Choosing side chains for a mixed acidic and greasy patch

How do you bind a surface that asks for opposite things in neighboring places? The target here is a member of the Rof superfamily (modulators of Rho-dependent transcription termination) from Gammaproteobacteria, and the sequence shown may be one domain of it. The site mixes helix, strand and loop, and sets acidic side chains beside greasy and aromatic ones. A side chain that suits one spot may be wasted, or harmful, at the next. The binder is an antibody Fv, a heavy and a light variable domain. Every structure and outcome below is a model's prediction, so experiments might show different binding effects.

Target sequence: MLKCDLHDYIEIVCLYHYPLKLTLSSGAVFTGTALITRYNDQRQECLVIQQHQAEQLVLLEDIALLEVTVQNPHLQQVRFK

Starting binder, heavy chain then light chain: VH: EVQLVESGGGLVQPGGSLRLSCAASGLNLGGITMRWVRQAPGKGLEWVSLILLPDATFYADSVKGRFIISRHNSKNILYLQMNSLRAEDTAVYFCARTGHTFSLEVWGQGTAVTVSA VL: DIQLTQSPSFLSASVGDRVTITCRASQGRYYNLAWYQQKPGRAPKLLIYADDILQSGVPSRFSGSGSGTVFTLTISSLQPEDFATYYCQQSYGHSLTFGQGTKLEIK

The two are predicted to dock like this:
Amino acid sequence: MLKCDLHDYIEIVCLYHYPLKLTLSSGAVFTGTALITRYNDQRQECLVIQQHQAEQLVLLEDIALLEVTVQNPHLQQVRFK
Amino acid sequence: EVQLVESGGGLVQPGGSLRLSCAASGLNLGGITMRWVRQAPGKGLEWVSLILLPDATFYADSVKGRFIISRHNSKNILYLQMNSLRAEDTAVYFCARTGHTFSLEVWGQGTAVTVSA
Amino acid sequence: DIQLTQSPSFLSASVGDRVTITCRASQGRYYNLAWYQQKPGRAPKLLIYADDILQSGVPSRFSGSGSGTVFTLTISSLQPEDFATYYCQQSYGHSLTFGQGTKLEIK
């Protein structure tokens, strides 16, 4: 589940543009609305989240915990690490 | 190794129904994103339907209200129930596993559906 | 909906040629483009995802480039097995959009 299913969970939050709270392995926390995945200049896969008027790229490999901050029928939280 | 094998295609009259199956091996269909894509004879590819966890479904406008995507987790089979079939639904139907950046990494070989009087 | 227009629709080329196929999207956005190869009677095969990332097992003579609304697939030295139809694809939300296809035939 963890390794094979990461992209499926990311696809869900992106398709519905859910507001997220992401906790990274470093302990850093990011909040924002899921938009899409893309690769950065180092060819690493990132989740793009919208924060107010800016976009933030968050490395998928750095995410430890993903939480959806609104009630929904699909998922509320997923621990990756 | 992941393999997808479609079945259930055939000849059907307009207004009829048909259920397509997509059997998966090397992959548990529960909890993953799957799609149906079709290709009319001599034409390009057209997305048909999507299923997500747990039972979120989406459809192309051309089939909405007539087609139902579903899956049977214990049998590991994806279905496409096609109702009220029309001549324009004539196509080869492929099931596919969504991968990185919403690309379609794994495809079945397709099953042919012909809708004609 | 996003429309994808490929050019050319038909291309005749010889083994060893450098071939370029263009996919133009009707609007720009933060989306990734994929390229597929399809031989007659066969399922499509993923070649390139995320604009320019080569799928595992695909020969390095295939490459992708582009951004915004214009993307290209390049085959640097055409081989006999490369004669096929090529499709570009992008996703926007839950739906997928494919280009109309480019048929590449042997001259």
């Amino acid at each position: 589940m963890l390794k094979c299913d990461l992209h499926d969970y990311i696809e869900i939050v992106c398709l519905y543009h859910y507001p997220l709270k992401l906790t990274l392995s470093s302990g850093a926390v990011f909040t924002g609305t899921a938009l899409i995945t893309r690769y950065n200049d180092q060819r690493q896969e990132c989740l793009v989240i919208q924060q107010h008027q800016a976009e933030q790229l968050v490395l998928l490999e750095d995410i430890a915990l993903l939480e959806v901050t609104v009630q929904n029928p699909h998922l509320q939280q997923v621990r990756f690490k | 190794e992941v393999q997808l094998v479609e079945s259930g295609g055939g000849l059907v009259q307009p207004g009829g129904s048909l259920r397509l199956s997509c059997a998966a091996s090397g992959l548990n269909l529960g909890g993953i994103t799957m799609r149906w894509v079709r290709q009319a004879p001599g034409k390009g590819l057209e997305w048909v339907s999507l299923i997500l966890l747990p039972d979120a479904t989406f459809y192309a406008d051309s089939v909405k209200g007539r087609f139902i995507i579903s899956r049977h987790n214990s049998k590991n089979i994806l279905y496409l129930q096609m109702n009220s079939l029309r001549a324009e639904d004539t196509a080869v139907y492929f099931c596919a596993r969504t991968g990185h950046t919403f690309s379609l990494e794994v495809w079945g070989q397709g099953t042919a559906v012909t809708v004609s009087a | 909906d996003i429309q994808l227009t490929q050019s050319p629709s038909f291309l005749s080329a010889s083994v060893g040629d450098r071939v370029t196929i263009t996919c133009r999207a009707s609007q720009g956005r933060y989306y990734n483009l994929a390229w597929y190869q399809q031989k007659p009677g066969r399922a499509p095969k993923l070649l390139i995802y995320a604009d320019d990332i080569l799928q595992s097992g695909v020969p390095s003579r295939f490459s992708g480039s582009g951004s915004g609304t214009v993307f290209t697939l390049t085959i640097s030295s055409l081989q006999p097995e490369d004669f096929a139809t090529y499709y570009c694809q992008q996703s926007y939300g839950h739906s997928l959009t494919f280009g109309q296809g480019t048929k590449l035939e042997i001259k």

Residues are numbered sequentially along each chain. In the starting model, heavy-chain Arg35 and Arg97 form salt bridges with target Glu11 and Asp8. Heavy-chain Leu52 and Leu53 cover target Ile12, and several light-chain residues gather around target Tyr39. This starting binder serves as the current lead at the outset.

Take heavy-chain threonine 101 to histidine, in the third heavy-chain loop (CDR-H3). The threonine rests against target Tyr39. Does this substitution impair binding to the target? Yes, binding is predicted to be impaired, and the lead stands. The model finds no reliable placement for the histidine. One plausible reason is size: a ring must fit where a small side chain sat.

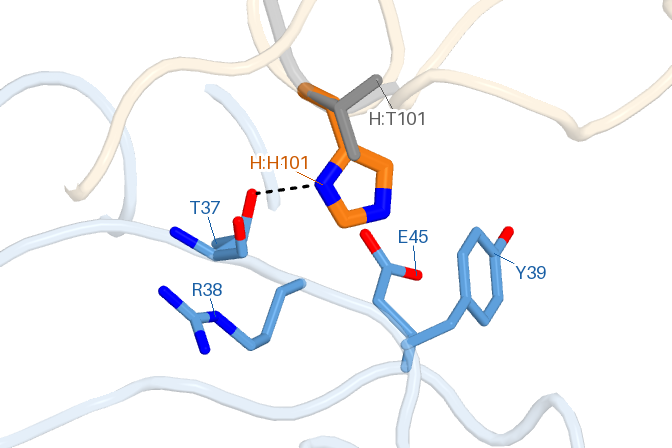
Close-up of heavy-chain threonine 101 to histidine, old side chain gray, new one orange, and target Thr37, Arg38, Tyr39 and Glu45 blue. Throughout, dashed lines are the polar contacts of just the one model drawn; some don't hold up in repeat predictions, and the text doesn't count them.

Next, light-chain asparagine 32 to aspartate, in CDR-L1. The asparagine side chain hydrogen-bonds to the backbone of target Thr37. I need a binder at least as good as the current lead. Does this variant clear that bar? No, it is predicted to fall short, so asparagine stays. The aspartate has no dependable modelled position. It is nearly the same size but negatively charged, and that change probably costs the hydrogen bond.

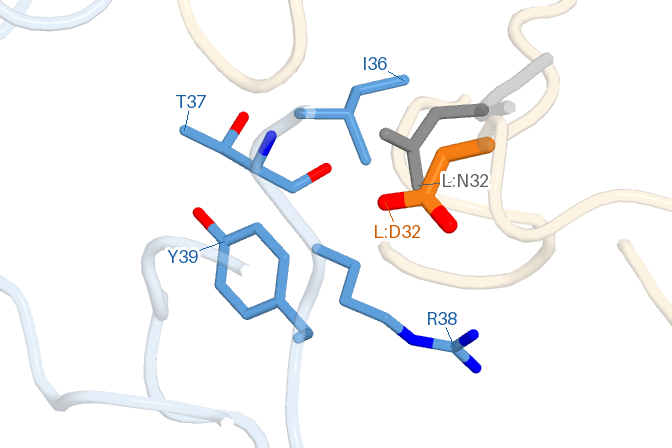
Close-up of light-chain asparagine 32 to aspartate, with target Ile36, Thr37, Arg38 and Tyr39.

Now two substitutions together: heavy-chain arginine 97 to histidine, in CDR-H3, and light-chain tyrosine 49 to glutamate, in the framework. The arginine forms a salt bridge with target Asp8; the tyrosine lies against target Tyr39. Could you give me your best estimate of whether the pair strengthens, weakens or preserves binding? Weakens, by this estimate, and neither is kept. Neither new side chain is placed with confidence. Histidine is shorter and more weakly charged than arginine, and glutamate gives up an aromatic ring, so either loss could contribute.

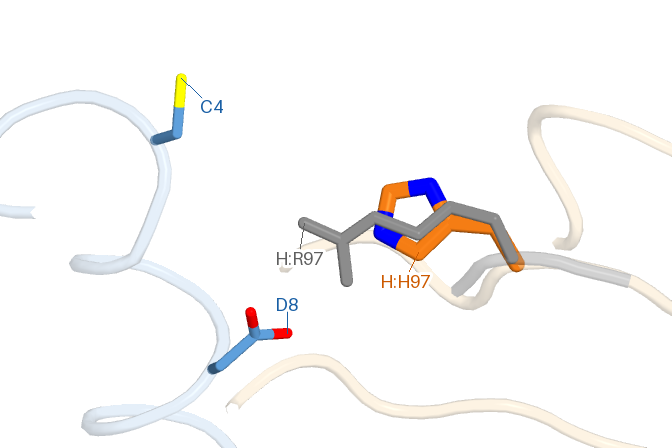
Close-up of heavy-chain arginine 97 to histidine, the variant laid onto the earlier design's pose, with target Cys4 and Asp8.

Consider heavy-chain proline 54 to valine, in CDR-H2, with light-chain tyrosine 30 to leucine, in CDR-L1. The proline touches target Pro73 and His74; the tyrosine contacts and hydrogen-bonds to target Glu55. Is this variant predicted to bind the target weaker than the current lead, or stronger? Probably neither; the two are predicted to be roughly equal, and the lead is unchanged. Valine reaches target Ile12 and His74, while Leu30 makes only slight contact with Ile36 and Arg38. Heavy-chain Thr33 also loses its hydrogen bond to target Glu11. New contacts, including Leu53 against Asp8, may offset the lost polar ones.

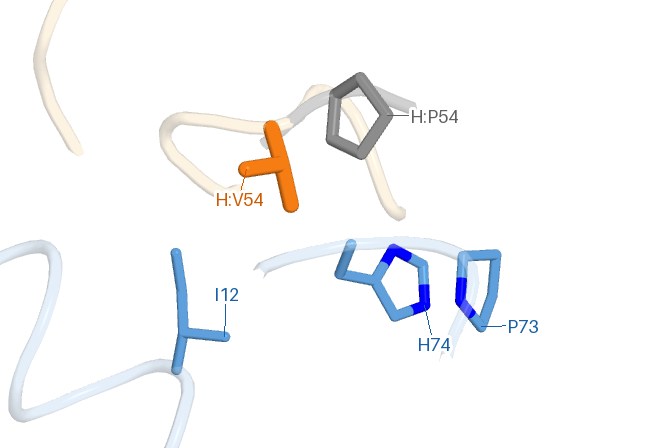
Close-up of heavy-chain proline 54 to valine, with target Ile12, Pro73 and His74.

Light-chain tyrosine 31 to phenylalanine, also in CDR-L1, removes a single hydroxyl. The tyrosine only grazes target Ile36. Does the substitution impair binding? No; predicted binding is left intact, though not improved, so tyrosine remains. The phenylalanine grazes Ile36 and Arg38. The hydroxyl had no modelled hydrogen bond to the target, which fits the small effect, even though heavy-chain His100 loses a hydrogen bond to target His7.

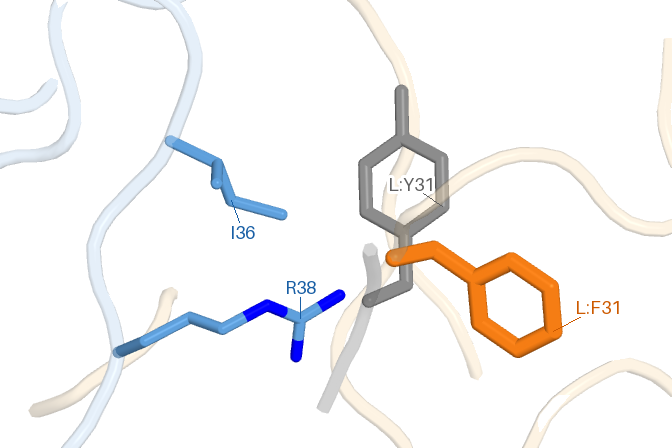
Close-up of light-chain tyrosine 31 to phenylalanine, with target Ile36 and Arg38.

Heavy-chain arginine 35 to valine, in CDR-H1, comes with light-chain tyrosine 30 to arginine. Arg35 forms the salt bridge with target Glu11, and Tyr30 contacts and hydrogen-bonds to Glu55. I need a binder at least as good as the current lead. Is this one? No, it is predicted to fall far short, and both substitutions are dropped. Neither new residue settles into a trustworthy position. Valine cannot pair with the charge on Glu11, a likely contributor, but the two effects are not separated.

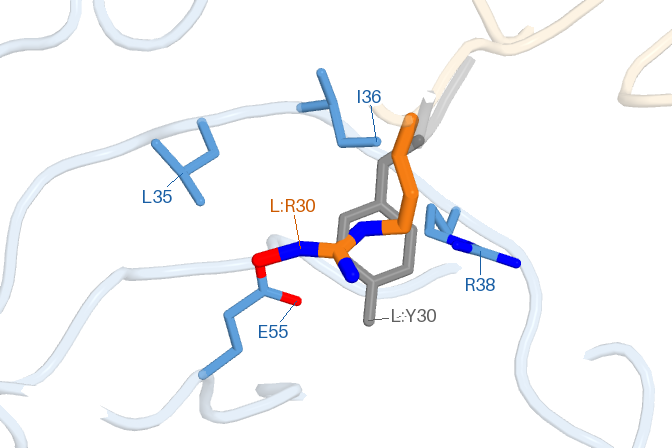
Close-up of light-chain tyrosine 30 to arginine, with target Leu35, Ile36, Arg38 and Glu55.

Heavy-chain threonine 33 to asparagine, in CDR-H1, is paired with light-chain isoleucine 53 to phenylalanine, in CDR-L2. The threonine hydrogen-bonds to target Asp8 through its backbone and to Glu11 through its side chain; the isoleucine touches Tyr39. What is your best estimate: does the pair strengthen, weaken or preserve binding? It strengthens it, by this estimate, and both substitutions enter the lead. Asn33 keeps those hydrogen bonds and adds one from its side chain to the backbone of Asp8. Phe53 covers Tyr39 and Arg43. A more polar side chain and a larger aromatic one plausibly help, but their shares are unknown.

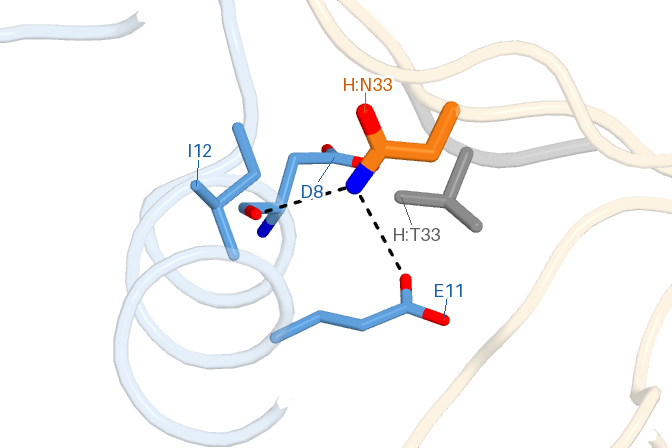
Close-up of heavy-chain threonine 33 to asparagine, with target Asp8, Glu11 and Ile12.

On this lead, try heavy-chain leucine 53 to asparagine, in CDR-H2, with light-chain tyrosine 30 to tryptophan. Leu53 lies against target Tyr9 and makes a backbone hydrogen bond to His74; Tyr30 touches Leu35 and Glu55 and hydrogen-bonds to Glu55. Is the predicted binding of this variant weaker than the current lead's, or stronger? Probably neither; it is predicted to be about equal, and the lead is kept. Asn53 has only faint contacts, while Trp30 keeps its hydrogen bond and spreads over Ile36, Arg38, Val48 and Glu55. The larger aromatic surface may compensate for the lost leucine.

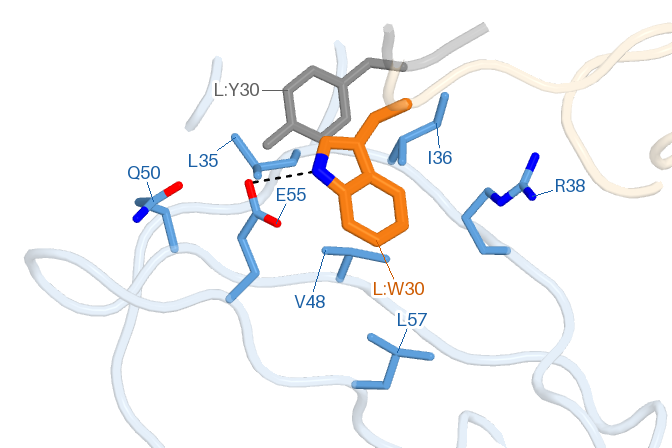
Close-up of light-chain tyrosine 30 to tryptophan, with target Leu35, Ile36, Arg38, Val48, Gln50, Glu55 and Leu57.

Keep leucine 53 to asparagine, but pair it with heavy-chain arginine 97 to phenylalanine. In the current lead, Arg97 bridges to both Asp5 and Asp8 of the target. Does this combination impair binding? Yes, binding is predicted to be impaired, and the lead stays put. Phe97 has no steady target contact, and Asn53 again touches only lightly. Phenylalanine cannot answer two acids with a positive charge, a likely part of the loss, though the pairing leaves the blame unproven.

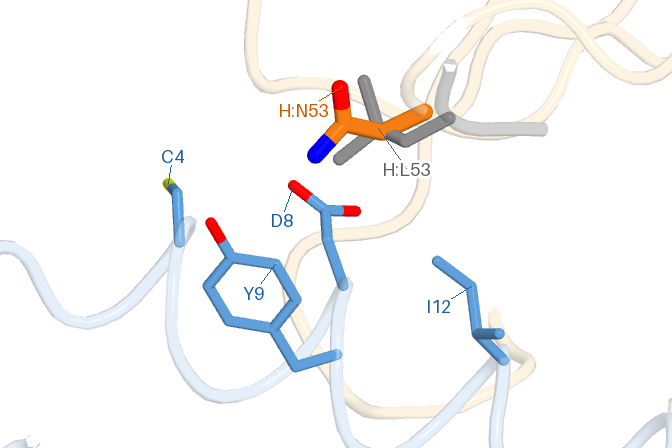
Close-up of heavy-chain leucine 53 to asparagine, with target Cys4, Asp8, Tyr9 and Ile12.

Two CDR-H2 positions change next: heavy-chain proline 54 to leucine and phenylalanine 58 to glutamate. The proline touches target His74, and the phenylalanine lies against Tyr16. I need a binder at least as good as the current lead. Does this variant clear the bar? Yes, and it is predicted to surpass it; both substitutions are carried forward. Leu54 meets target Ile12 and Leu75, Glu58 hydrogen-bonds to Tyr16, and neighboring Leu53 gains contact with Asp8 and Ile12. Added greasy contact and a polar partner for tyrosine are both reasonable causes, not separable here.

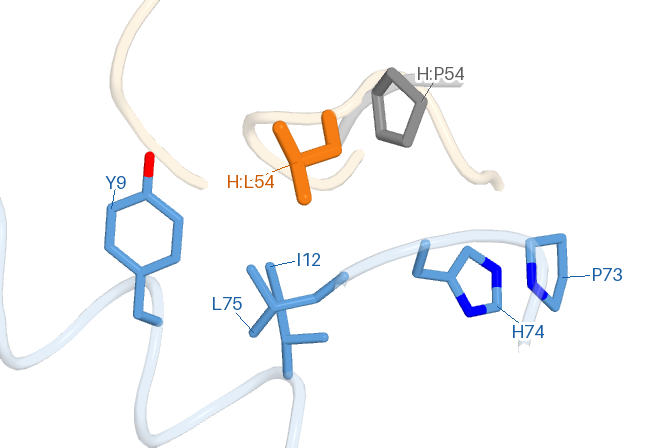
Close-up of heavy-chain proline 54 to leucine, with target Tyr9, Ile12, Pro73, His74 and Leu75.

Heavy-chain leucine 52 to glutamine, in CDR-H2, stands alone. The leucine sits against target Ile12, Leu15 and Tyr16. Does it strengthen, weaken or preserve binding, at your best estimate? It weakens it, by this estimate, so leucine stays. Glutamine still touches Ile12 and Tyr16, and even gains a hydrogen bond to Tyr16. Placing a polar side chain against greasy neighbors probably costs more than that bond returns.

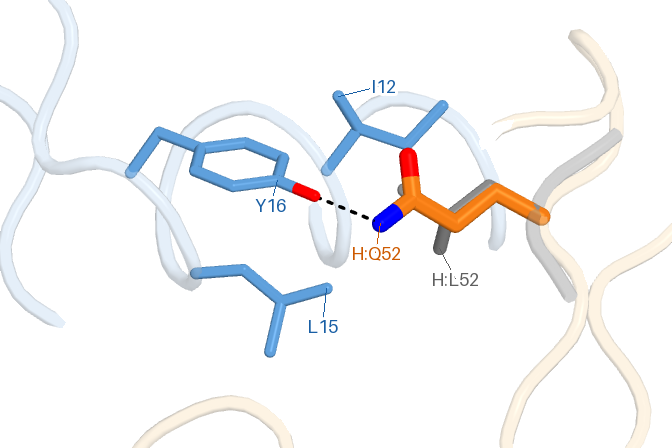
Close-up of heavy-chain leucine 52 to glutamine, with target Ile12, Leu15 and Tyr16.

Heavy-chain threonine 101 to histidine returns on the newer lead, joined by glycine 31 to serine in CDR-H1. Thr101 rests against target Tyr39; Gly31 lightly brushes Asp5 and Asp8. Is this variant expected to bind weaker than the current lead, or stronger? Weaker, most likely, so neither substitution is adopted. Yet His101 now hydrogen-bonds to target Thr37 and touches Thr37, Arg38 and Tyr39, while Ser31 makes only slight contact. Light-chain Tyr92 loses its contacts with His17, but the contacts as a whole do not clearly explain the result.

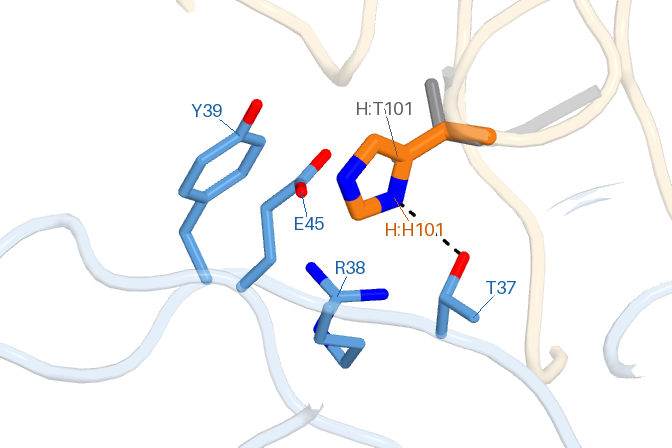
Close-up of heavy-chain threonine 101 to histidine, with target Thr37, Arg38, Tyr39 and Glu45.

One residue earlier in CDR-H3, heavy-chain histidine 100 becomes phenylalanine. The histidine hydrogen-bonds to target His7 and Glu45 and lies against His7. Does the substitution impair binding? No, it is predicted to improve it, and Phe100 joins the lead. Its side chain contacts His7, Thr37, Arg38, Tyr39, Glu45 and Leu60, and its backbone hydrogen-bonds to Thr37. The broader greasy, aromatic contact likely outweighs the lost hydrogen bonds.

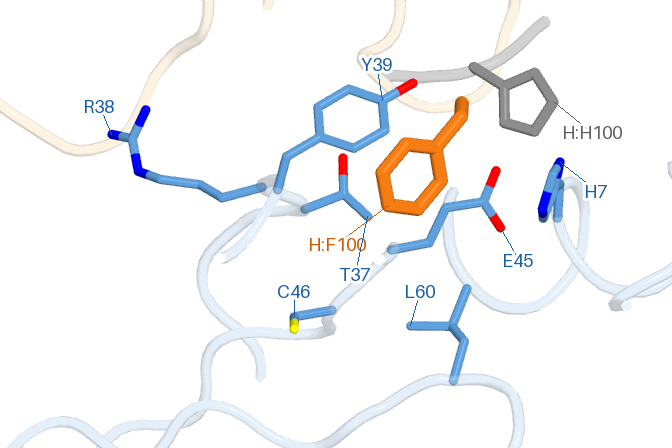
Close-up of heavy-chain histidine 100 to phenylalanine, with target His7, Thr37, Arg38, Tyr39, Glu45, Cys46 and Leu60.

With Phe100 present, pair heavy-chain leucine 52 to glutamine with threonine 98 to serine, in CDR-H3. Leu52 covers target Ile12 and Tyr16; Thr98 hydrogen-bonds to Glu11. I need a binder at least as good as the current lead. Will this do? No, it is predicted to fall short, and the lead is unaltered. Ser98 keeps its hydrogen bond, and Gln52 touches Ile12 and hydrogen-bonds to Tyr16. The polar swap at 52 is the likelier cost, though the pair alone cannot prove it.

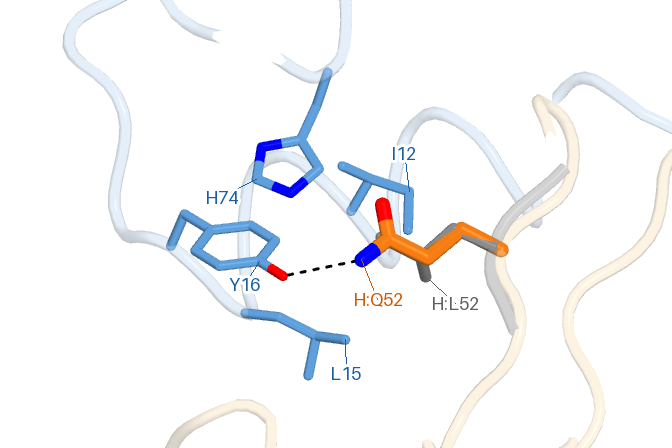
Close-up of heavy-chain leucine 52 to glutamine, with target Ile12, Leu15, Tyr16 and His74.

Then test leucine 52 to glutamine by itself on this same lead, where the leucine again covers Ile12 and Tyr16. Does it strengthen, weaken or preserve binding? It weakens it, by this estimate, and leucine is retained. Gln52 now touches only Leu15. Heavy-chain Asn33 loses a hydrogen bond to Asp8, and Phe102 loses contact with Ile36. A polar side chain again seems a poor match for this greasy patch.

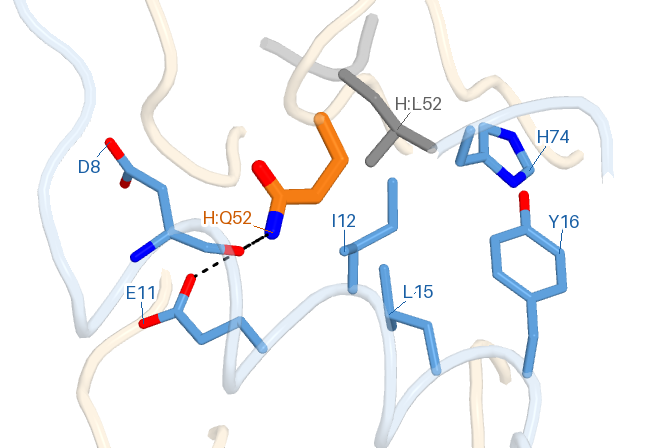
Close-up of heavy-chain leucine 52 to glutamine, with target Asp8, Glu11, Ile12, Leu15, Tyr16 and His74.

The overall best is therefore the lead carrying heavy-chain Asn33, Leu54, Glu58 and Phe100 and light-chain Phe53. It is predicted to bind far better than the starting binder.

Final binder, heavy chain then light chain: VH: EVQLVESGGGLVQPGGSLRLSCAASGLNLGGINMRWVRQAPGKGLEWVSLILLLDATEYADSVKGRFIISRHNSKNILYLQMNSLRAEDTAVYFCARTGFTFSLEVWGQGTAVTVSA VL: DIQLTQSPSFLSASVGDRVTITCRASQGRYYNLAWYQQKPGRAPKLLIYADDFLQSGVPSRFSGSGSGTVFTLTISSLQPEDFATYYCQQSYGHSLTFGQGTKLEIK

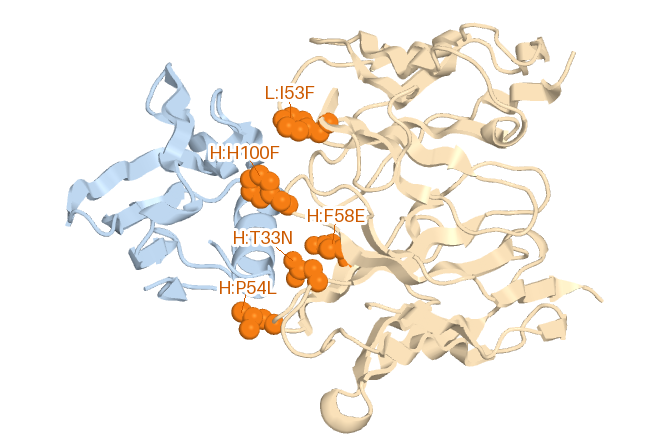
The whole final complex, target pale blue and binder pale orange, with the side chains that differ from the start as orange spheres.

What does this target want from a binder? The predictions favor positive charge facing its acids: heavy-chain Arg35 toward Glu11 and Arg97 toward Asp8. Every variant that removed either arginine fared worse, though always alongside another substitution. They favor a greasy side chain at heavy-chain 52, against Ile12 and Tyr16; glutamine there lost ground even when tested alone. At heavy-chain 100, a large aromatic residue is favored over histidine, also on the strength of a lone substitution.

Other lessons are less certain. Asparagine at heavy-chain 33 and phenylalanine at light-chain 53 helped as a pair, as did leucine at 54 and glutamate at 58. Light-chain Asn32 is best left neutral, since aspartate was unfavorable, and heavy-chain Thr101 is best left small, since histidine fared worse both alone and in company. Light-chain 30 and 31 look more forgiving: leucine or tryptophan at 30, each with a partner substitution, and phenylalanine at 31 made little difference. Arginine at 30 appeared only in a much weaker predicted pair, so its own effect is unknown. The predictions advise against trading away a charge that faces an acid, or putting a polar side chain where the surface is greasy. A new hydrogen bond does not guarantee a better predicted binder.